# Shaping an antibody against an MGMT family protein

The target is an MGMT family protein from Brooklawnia cerclae: MLTMDDLVSRVRTAVSAIPTGTIATYGDVAELVGCHARQVGRIMAAEGADLPWWRVTNVRGELPAHLLPAARARWDDEGIPFVPDAPGARIASCRADPSAWVARLPREFPTGG

The starting antibody Fv, with heavy (HC) and light (LC) chains each numbered sequentially: VH: EVKLLESGPGLVQPSQTLSLTCTVSGFSLTDYGVSWVRQPPGKGLEWIAAIDHDGDKYYNSALKSRLSINRDTSKSQVFLKMNSLQTEDTAIYFCTRLSRMKALGYWGPGTMVTVSS VL: DIQMTQSPPSLSASLGDKVTITCQASQDIELYLAWYQQKPGKAPRQLIRYAFLLNLGTPSRFSGSGSGRDFSFSISNVASEDIASYYCLQSKKLYTFGAGTKLEIK

Co-folded model of the target and the binder:
């Protein structure tokens, strides 16, 4: 059974392990951690400022509008493709490879509390 | 809540065409695909076909010439067609949700198809 | 096409034993391997994904290891509820199940 602290710890671990230059969706993180995409979204909004948040988007590669200027700078730095003025990255060409992502995880998720 | 439900004819004669429907709820077919897996009585699992969230289709190589998979995203349905049925095609047919990470994590209860004259 | 060789085809264990099932892929599948449990008359249940990552609700006495071509699945402290058939699934290139392993408690 996951506590909320355990869930936050799992999400932080999974997001921190997303390979540079790649993007995962909220649903991808949720699948890896064992929760729902909405829970990932809430955790990212509340606790995600120190994580590589620009690597976590919706299924269309999009982030909230107020984050886009900062996200585009980070995407440019990492070689993540995007169309100028589009609301997101071109996720189809930079989706995180599950095998490479999982290889960067600890064997067991840490507990939060 | 994620649910998948198979429906089909139950009993079919050899040489006829099998038509199966997987009706899904709790997710959109534009977000997740569906895969079909069968299991002959007393035997193991065999993956047979999939259609992903983009509508791209994949088939088991040994069965490909007899298979067709399609979807109707507005009705939340996926259809499997198998031509030229043989008695060896007798099996429980499952549909299962295919994630973008290639996981088969949610399964229907399965539907039995018997191919017999 | 990728073939999966799963062994053994059946196992008999006493309660509390540790059992191990193996799968070997015909080519490198990285970590694209999952383990499924199926009880009679039921749909399969995914226990482990990406060779070692336990699904939510999978008891910690289940474990997986391996990468590339050789993979292992173990149950420590086998319980009566573990009576089932177990299957590996590769997902690197299309999908291929292993032939399965039937676990019985003696």
């Amino acid at each position: 059974m996951l506590t909320m602290d355990d869930l936050v710890s799992r999400v932080r671990t999974a997001v921190s392990a997303i390979p540079t230059g790649t993007i995962a969706t909220y649903g991808d993180v949720a699948e890896l951690v064992g929760c729902h995409a909405r829970q990932v979204g809430r955790i990212m909004a509340a606790e995600g400022a120190d994580l590589p948040w620009w690597r976590v988007t919706n299924v269309r590669g999009e982030l909230p509008a107020h984050l886009l200027p900062a996200a585009r700078a980070r995407w440019d730095d990492e070689g993540i493709p995007f169309v100028p003025d589009a609301p997101g990255a071109r996720i189809a060409s930079c989706r995180a490879d599950p095998s490479a992502w999982v290889a960067r995880l600890p064997r067991e998720f840490p507990t939060g509390g | 809540e994620v649910k998948l439900l198979e429906s089909g004819p139950g009993l079919v004669q050899p040489s006829q065409t099998l038509s199966l429907t997987c009706t899904v709820s709790g997710f959109s077919l534009t977000d997740y695909g569906v895969s079909w897996v069968r299991q002959p009585p007393g035997k193991g699992l065999e993956w047979i076909a999939a259609i992903d969230h983009d509508g791209d289709k994949y088939y088991n190589s040994a069965l490909k010439s007899r298979l067709s998979i399609n979807r109707d995203t507005s009705k939340s349905q996926v259809f499997l067609k198998m031509n030229s049925l043989q008695t060896e095609d007798t099996a429980i047919y499952f549909c299962t949700r295919l994630s973008r990470m290639k996981a088969l994590g949610y399964w229907g209860p399965g539907t039995m198809v018997t191919v017999s004259s | 096409d990728i073939q999966m060789t799963q062994s053994p085809p059946s196992l008999s264990a006493s309660l509390g034993d540790k059992v191990t099932i193996t799968c070997q892929a015909s080519q490198d599948i990285e970590l694209y391997l999952a383990w499924y449990q199926q009880k009679p008359g039921k749909a399969p249940r995914q226990l482990i994904r990406y060779a070692f990552l336990l699904n939510l609700g999978t008891p910690s006495r289940f474990s997986g290891s391996g990468s590339g071509r050789d993979f292992s699945f173990s149950i420590s402290n086998v319980a009566s509820e573990d009576i089932a058939s177990y299957y590996c699934l590769q997902s690197k290139k299309l999908y291929t199940f292993g032939a399965g392993t039937k676990l019985e408690i003696k």

All structures and binding effects here are computed predictions, not experimental findings.

## HC loop H1 and the LC loops

The first mutant has phenylalanine in place of HC Asp31, which only grazes target Val59. Is that a gain, a loss or a wash? A predicted loss. The ring settles against Val59, but perhaps too little of it is buried to justify giving up a well-hydrated aspartate.

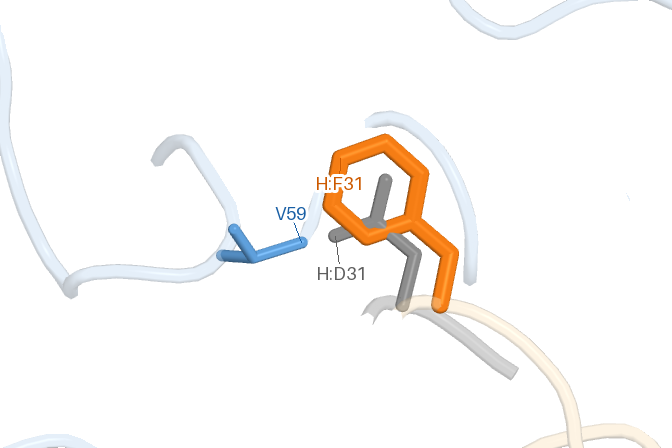
Phenylalanine (orange) replaces HC Asp31 (gray) near target Val59 (blue). Dashes in these pictures mark polar contacts in a single prediction; a bond that most other predictions lack is treated as absent in the text.

LC Leu56 rests against target Leu2 and Gly34. Is binding gained or reduced with valine in its place? Gained, the model predicts, and this becomes the best design so far. The shorter side chain touches the same residues, so the contacts do not explain the improvement.

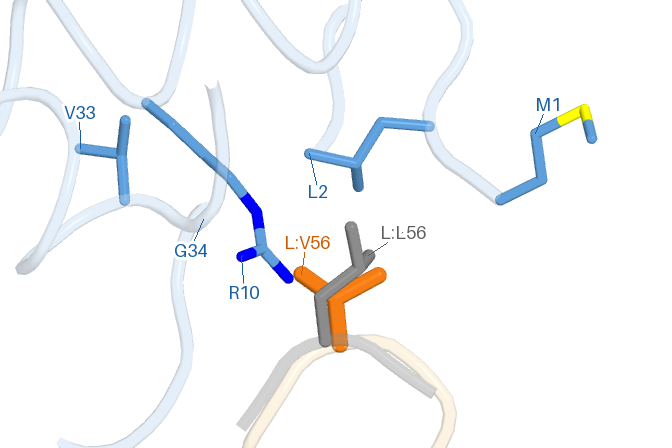
Valine replaces LC Leu56 near target Leu2, Val33 and Gly34.

With that valine kept, HC Asp31 has no lasting contact with the target. What is the verdict on phenylalanine there now: tighter, looser or the same? Much looser, by prediction. The ring only brushes Val59, probably leaving a large hydrophobic group exposed to water.

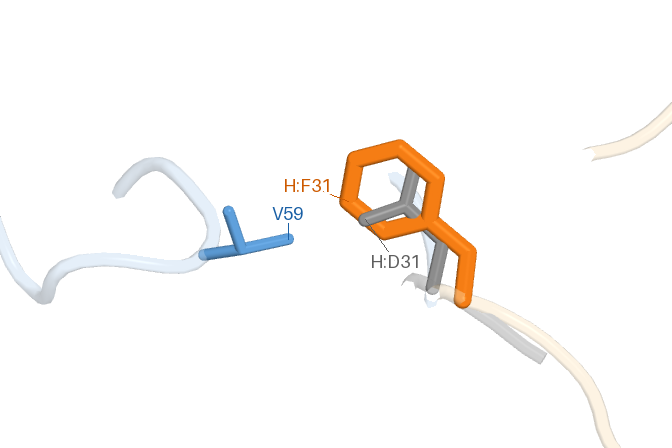
Phenylalanine stands in place of HC Asp31, with target Val59 shown.

LC Phe52 lies against target Val102 and Arg107. Would leucine in its place leave binding unaffected? No, predicted binding drops. Leucine meets target Pro110 instead. Elsewhere, HC Arg100 reaches target Val59 and LC Leu31 leans on target Ser99, while LC Arg49 nears the like-charged target Arg10. A broad ring seems better able to span Val102 and Arg107.

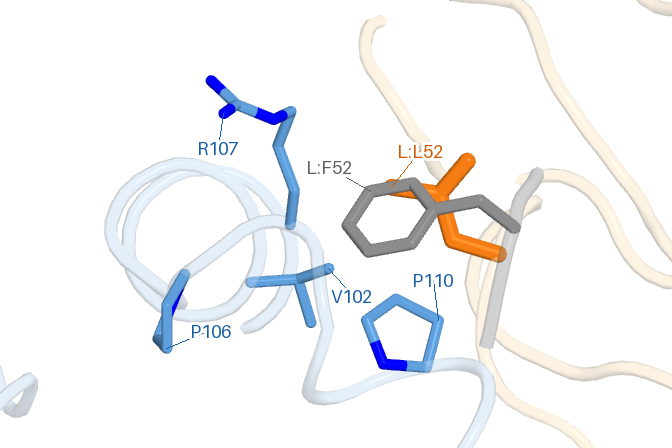
Leucine replaces LC Phe52 among target Val102, Arg107 and Pro110.

LC Leu53 touches target Leu32, Val102 and Leu105. Should isoleucine in its place be carried forward? No, it is predicted to undermine binding. It keeps Val102 but trades the target's leucines for Phe109, and LC Arg49 again approaches target Arg10. Branching nearer the backbone may fit this hydrophobic patch less well.

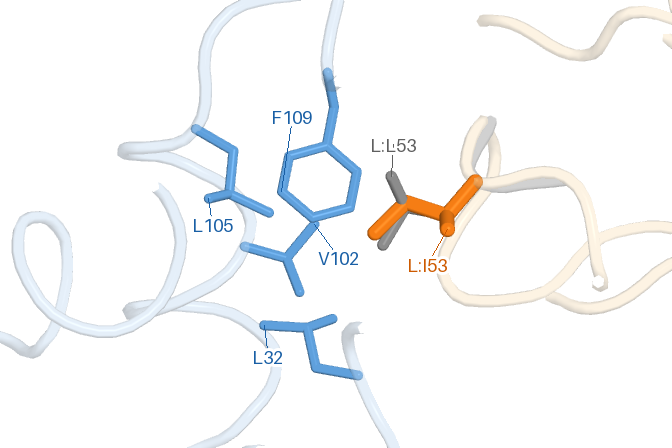
Isoleucine replaces LC Leu53 near target Leu32, Val102, Leu105 and Phe109.

Back at LC Phe52, on target Val102 and Arg107, would you call proline a gain or a loss? Seemingly a large loss in the model. No reliable bound arrangement emerges, so new contacts cannot be read. Proline removes the aromatic surface and may also distort the loop.

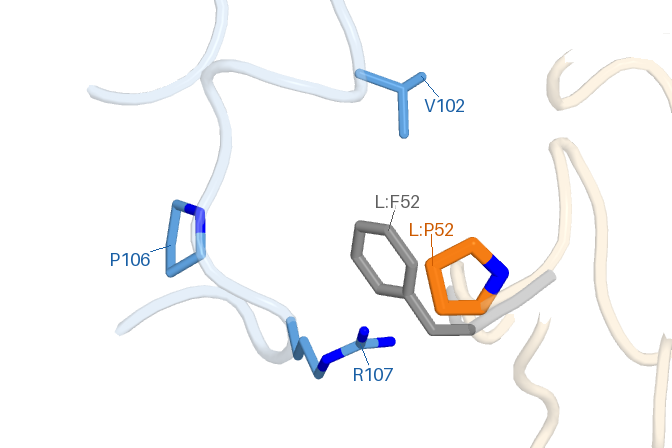
Proline replaces LC Phe52, shown with target Val102, Pro106 and Arg107.

LC Leu31 contacts target Val102 and Ala103, and its backbone hydrogen-bonds to target Ser99. A quick check on lysine in its place: gain, loss or wash? A large predicted loss. Lysine bonds to the backbone of target Pro106, and LC Leu53 reaches target Phe109. However, LC Glu30 leaves target Asp97 and Ser99, and LC Tyr32 loses its hydrogen bond to Asp97. A charge at this nonpolar spot appears to displace the loop.

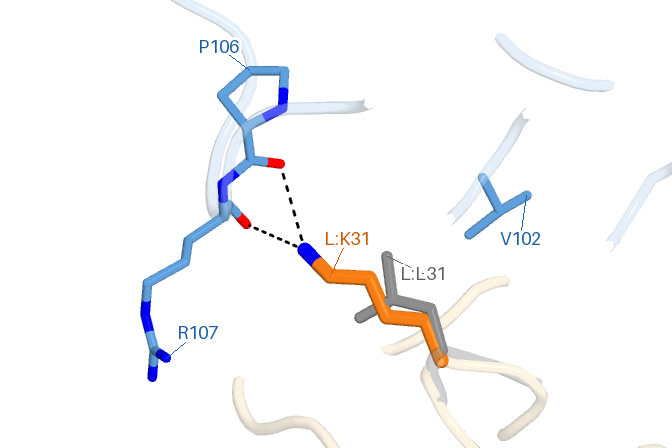
Lysine replaces LC Leu31 near target Val102, Pro106 and Arg107, with the earlier binder overlaid on the new pose.

## HC loop H3, facing target Glu31 and Arg95

HC Ser99 hydrogen-bonds to target Glu31. Does proline in its place raise or reduce binding? It reduces predicted binding sharply. Proline has no hydrogen to donate and scarcely reaches Glu31, and HC Arg100 stops resting on target Arg95. A new bond from the HC Met101 backbone to Glu31, and contact between LC Leu53 and target Phe109, apparently cannot compensate.

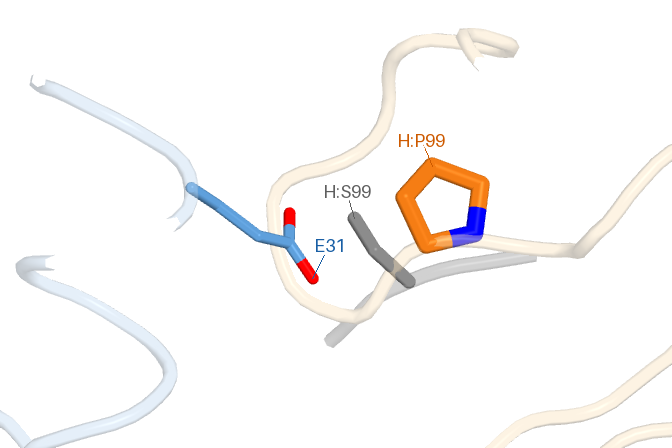
Proline replaces HC Ser99 beside target Glu31.

HC Arg100 presses against target Arg95, positive charge beside positive charge. With lysine in its place, is binding tighter, looser or the same? Looser, as modelled. Both the contact and the likely repulsion remain, so the contacts alone do not account for the decline.

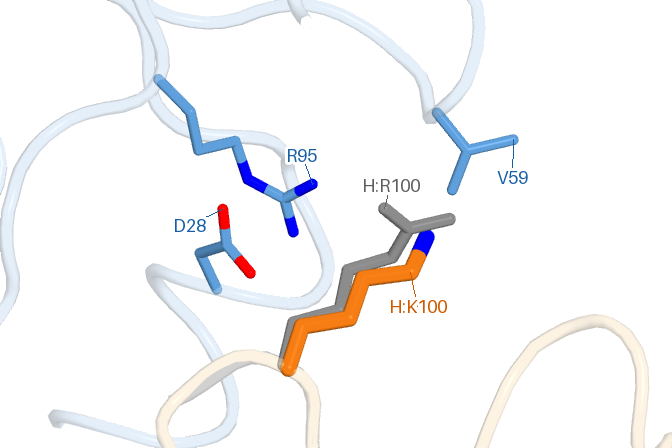
Lysine replaces HC Arg100 near target Asp28, Val59 and Arg95.

HC Ala103 makes only glancing contact with target Glu31. Is it true that threonine there would make no difference? No, computed binding rises, and the mutant becomes the best design so far. Threonine hydrogen-bonds to Glu31, plausibly helping by giving the carboxylate another donor. The backbone of LC Gly64 also gains a bond to target Arg107.

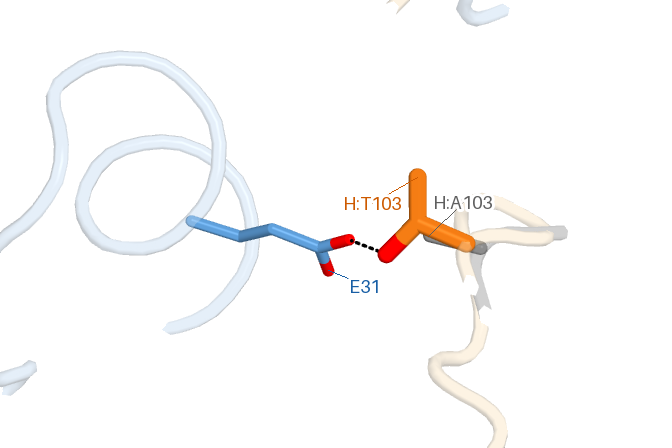
Threonine replaces HC Ala103 beside target Glu31.

HC Arg100 still sits against the like-charged target Arg95. Does tyrosine in its place belong in the next round? Yes, it is predicted to boost binding, and it is kept. Tyrosine hydrogen-bonds to the backbone of target Arg95 and Ala96 and lies against both, along with Pro98. LC Tyr32 adds a bond to the backbone of target Ser99. Relief of repulsion and a closer fit probably both contribute.

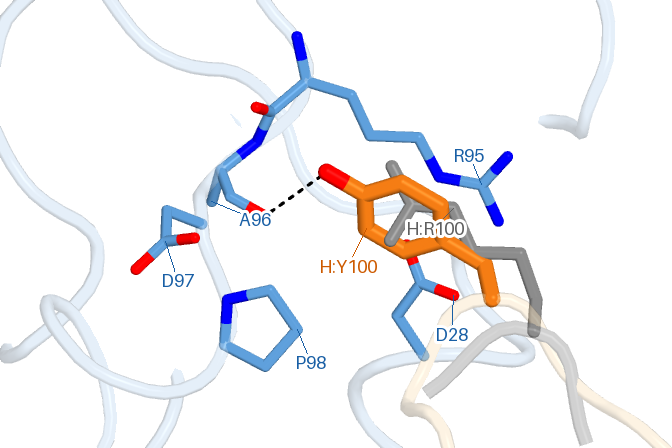
Tyrosine replaces HC Arg100 alongside target Arg95, Ala96 and Pro98.

In this new best design so far, HC Ser99 still bonds to target Glu31. In your view, is leucine there a gain or a loss? Seemingly a large loss, by prediction. Leucine touches Glu31 without bonding to it, and HC Tyr100 loses its bond to the backbone of target Arg95. Nonpolar bulk likely suits the carboxylate poorly and disturbs the neighboring tyrosine.

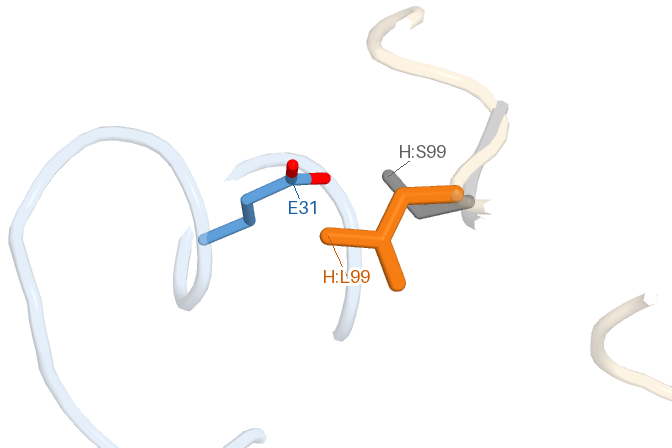
Leucine replaces HC Ser99 beside target Glu31.

## Around target Leu2, Glu31 and Leu32

LC Val56 now touches only target Leu2. Is tryptophan in its place a gain, a loss or a wash? A computed loss. It keeps Leu2 and reaches target Gly112, while LC Leu53 meets target Thr111. These added contacts lie at the target's tail, which may be too mobile to reward so large a ring.

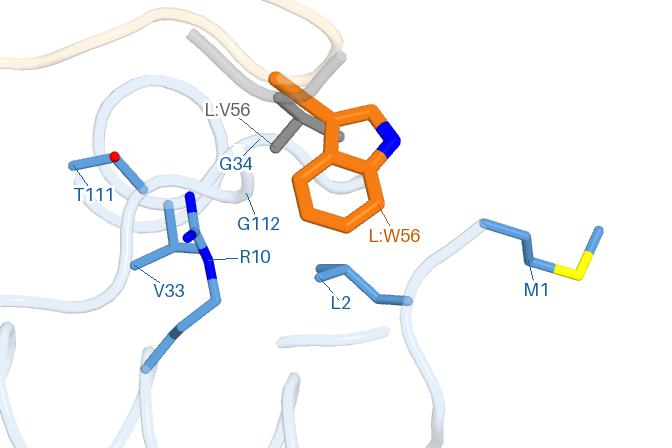
Tryptophan replaces LC Val56 near target Leu2, Thr111 and Gly112.

Is binding gained or reduced by restoring leucine in place of LC Val56, next to target Leu2? Neither: the prediction is about unchanged, and valine stays. Leucine touches target Leu2 and Gly34, as it did originally. Valine's earlier advantage may therefore depend on the rest of the design.

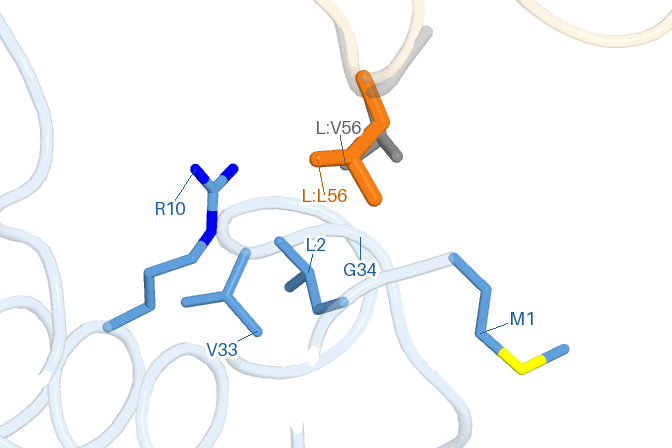
Leucine replaces LC Val56 near target Leu2, Val33 and Gly34.

What is your verdict on asparagine in place of HC Ser99, a hydrogen-bond partner of target Glu31: tighter, looser or the same? About the same in the model, so serine remains. Asparagine bonds to Glu31 and nestles against it, HC Arg97 forms a salt bridge with that glutamate, and HC Met101 reaches target Leu32. Keeping a side-chain donor probably explains why asparagine is tolerated where proline and leucine are not.

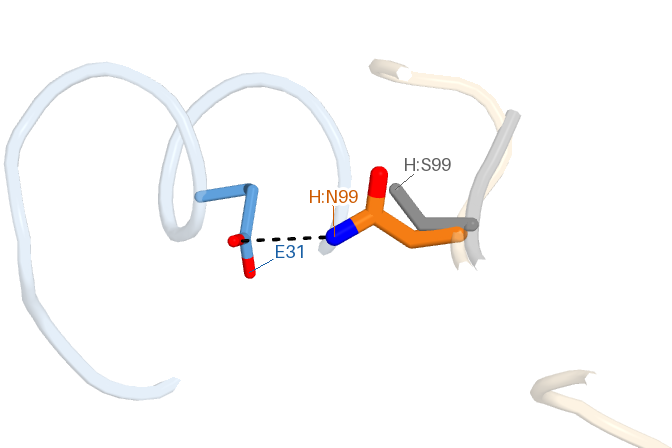
Asparagine replaces HC Ser99 beside target Glu31.

LC Tyr50 sits against target Leu32, Pro98 and Val102. Would phenylalanine in its place leave binding unaffected? Yes, predicted binding is essentially unaffected, and tyrosine is retained. The same contacts persist, suggesting that the ring matters more than the hydroxyl.

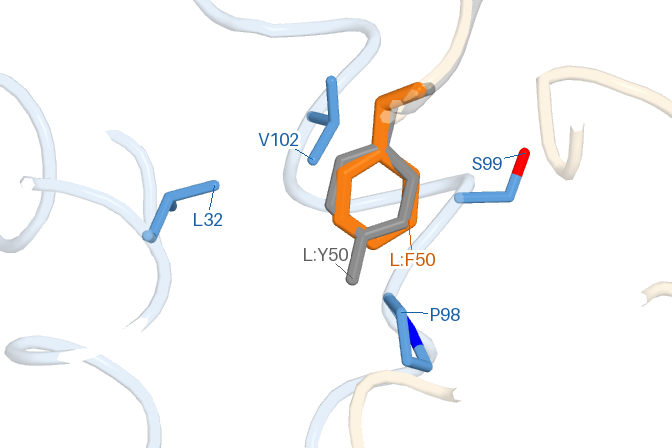
Phenylalanine replaces LC Tyr50 among target Leu32, Pro98 and Val102.

## The whole interface

The best design overall has valine in place of LC Leu56, threonine in place of HC Ala103 and tyrosine in place of HC Arg100. It is predicted to bind far better than the starting antibody, and its interface is modelled with confidence.

Its sequence is: VH: EVKLLESGPGLVQPSQTLSLTCTVSGFSLTDYGVSWVRQPPGKGLEWIAAIDHDGDKYYNSALKSRLSINRDTSKSQVFLKMNSLQTEDTAIYFCTRLSYMKTLGYWGPGTMVTVSS VL: DIQMTQSPPSLSASLGDKVTITCQASQDIELYLAWYQQKPGKAPRQLIRYAFLLNVGTPSRFSGSGSGRDFSFSISNVASEDIASYYCLQSKKLYTFGAGTKLEIK

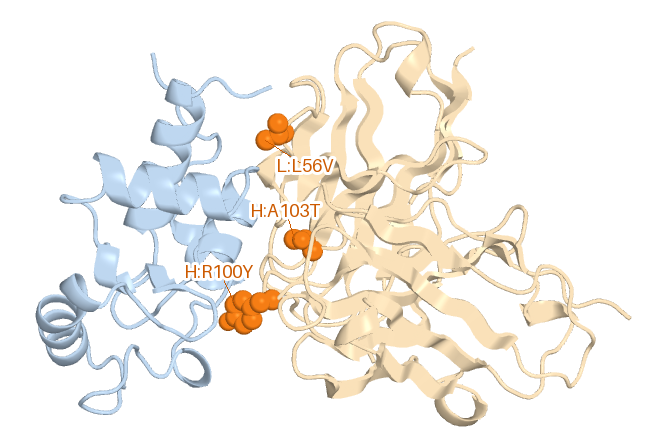
The final complex shows the target in pale blue and the binder in pale orange, with side chains that differ from the start as orange spheres.

So what does this target want from a binder? On the HC, the predictions favor small hydrogen-bond donors facing target Glu31: serine or asparagine at 99 and threonine at 103. At HC 100 they favor tyrosine, which fits along target Arg95, Ala96 and Pro98. HC Met101, never varied, sits against target Asp28, Glu31, Pro98 and Trp101.

On the LC, they favor nonpolar surfaces around target Val102: leucine at 31, tyrosine or phenylalanine at 50, and phenylalanine at 52. LC Tyr32, also never varied, supplies hydrogen bonds to target Asp97 and Ser99. Leucine is preferred to isoleucine at LC 53, and either valine or leucine serves at LC 56 beside target Leu2.

The predictions argue against a positive charge at HC 100 or LC 31, proline or leucine at HC 99 or LC 52, and bulky rings at the peripheral HC 31 and LC 56. Added contacts alone do not reliably improve predicted binding, so match each side chain to the chemistry it faces.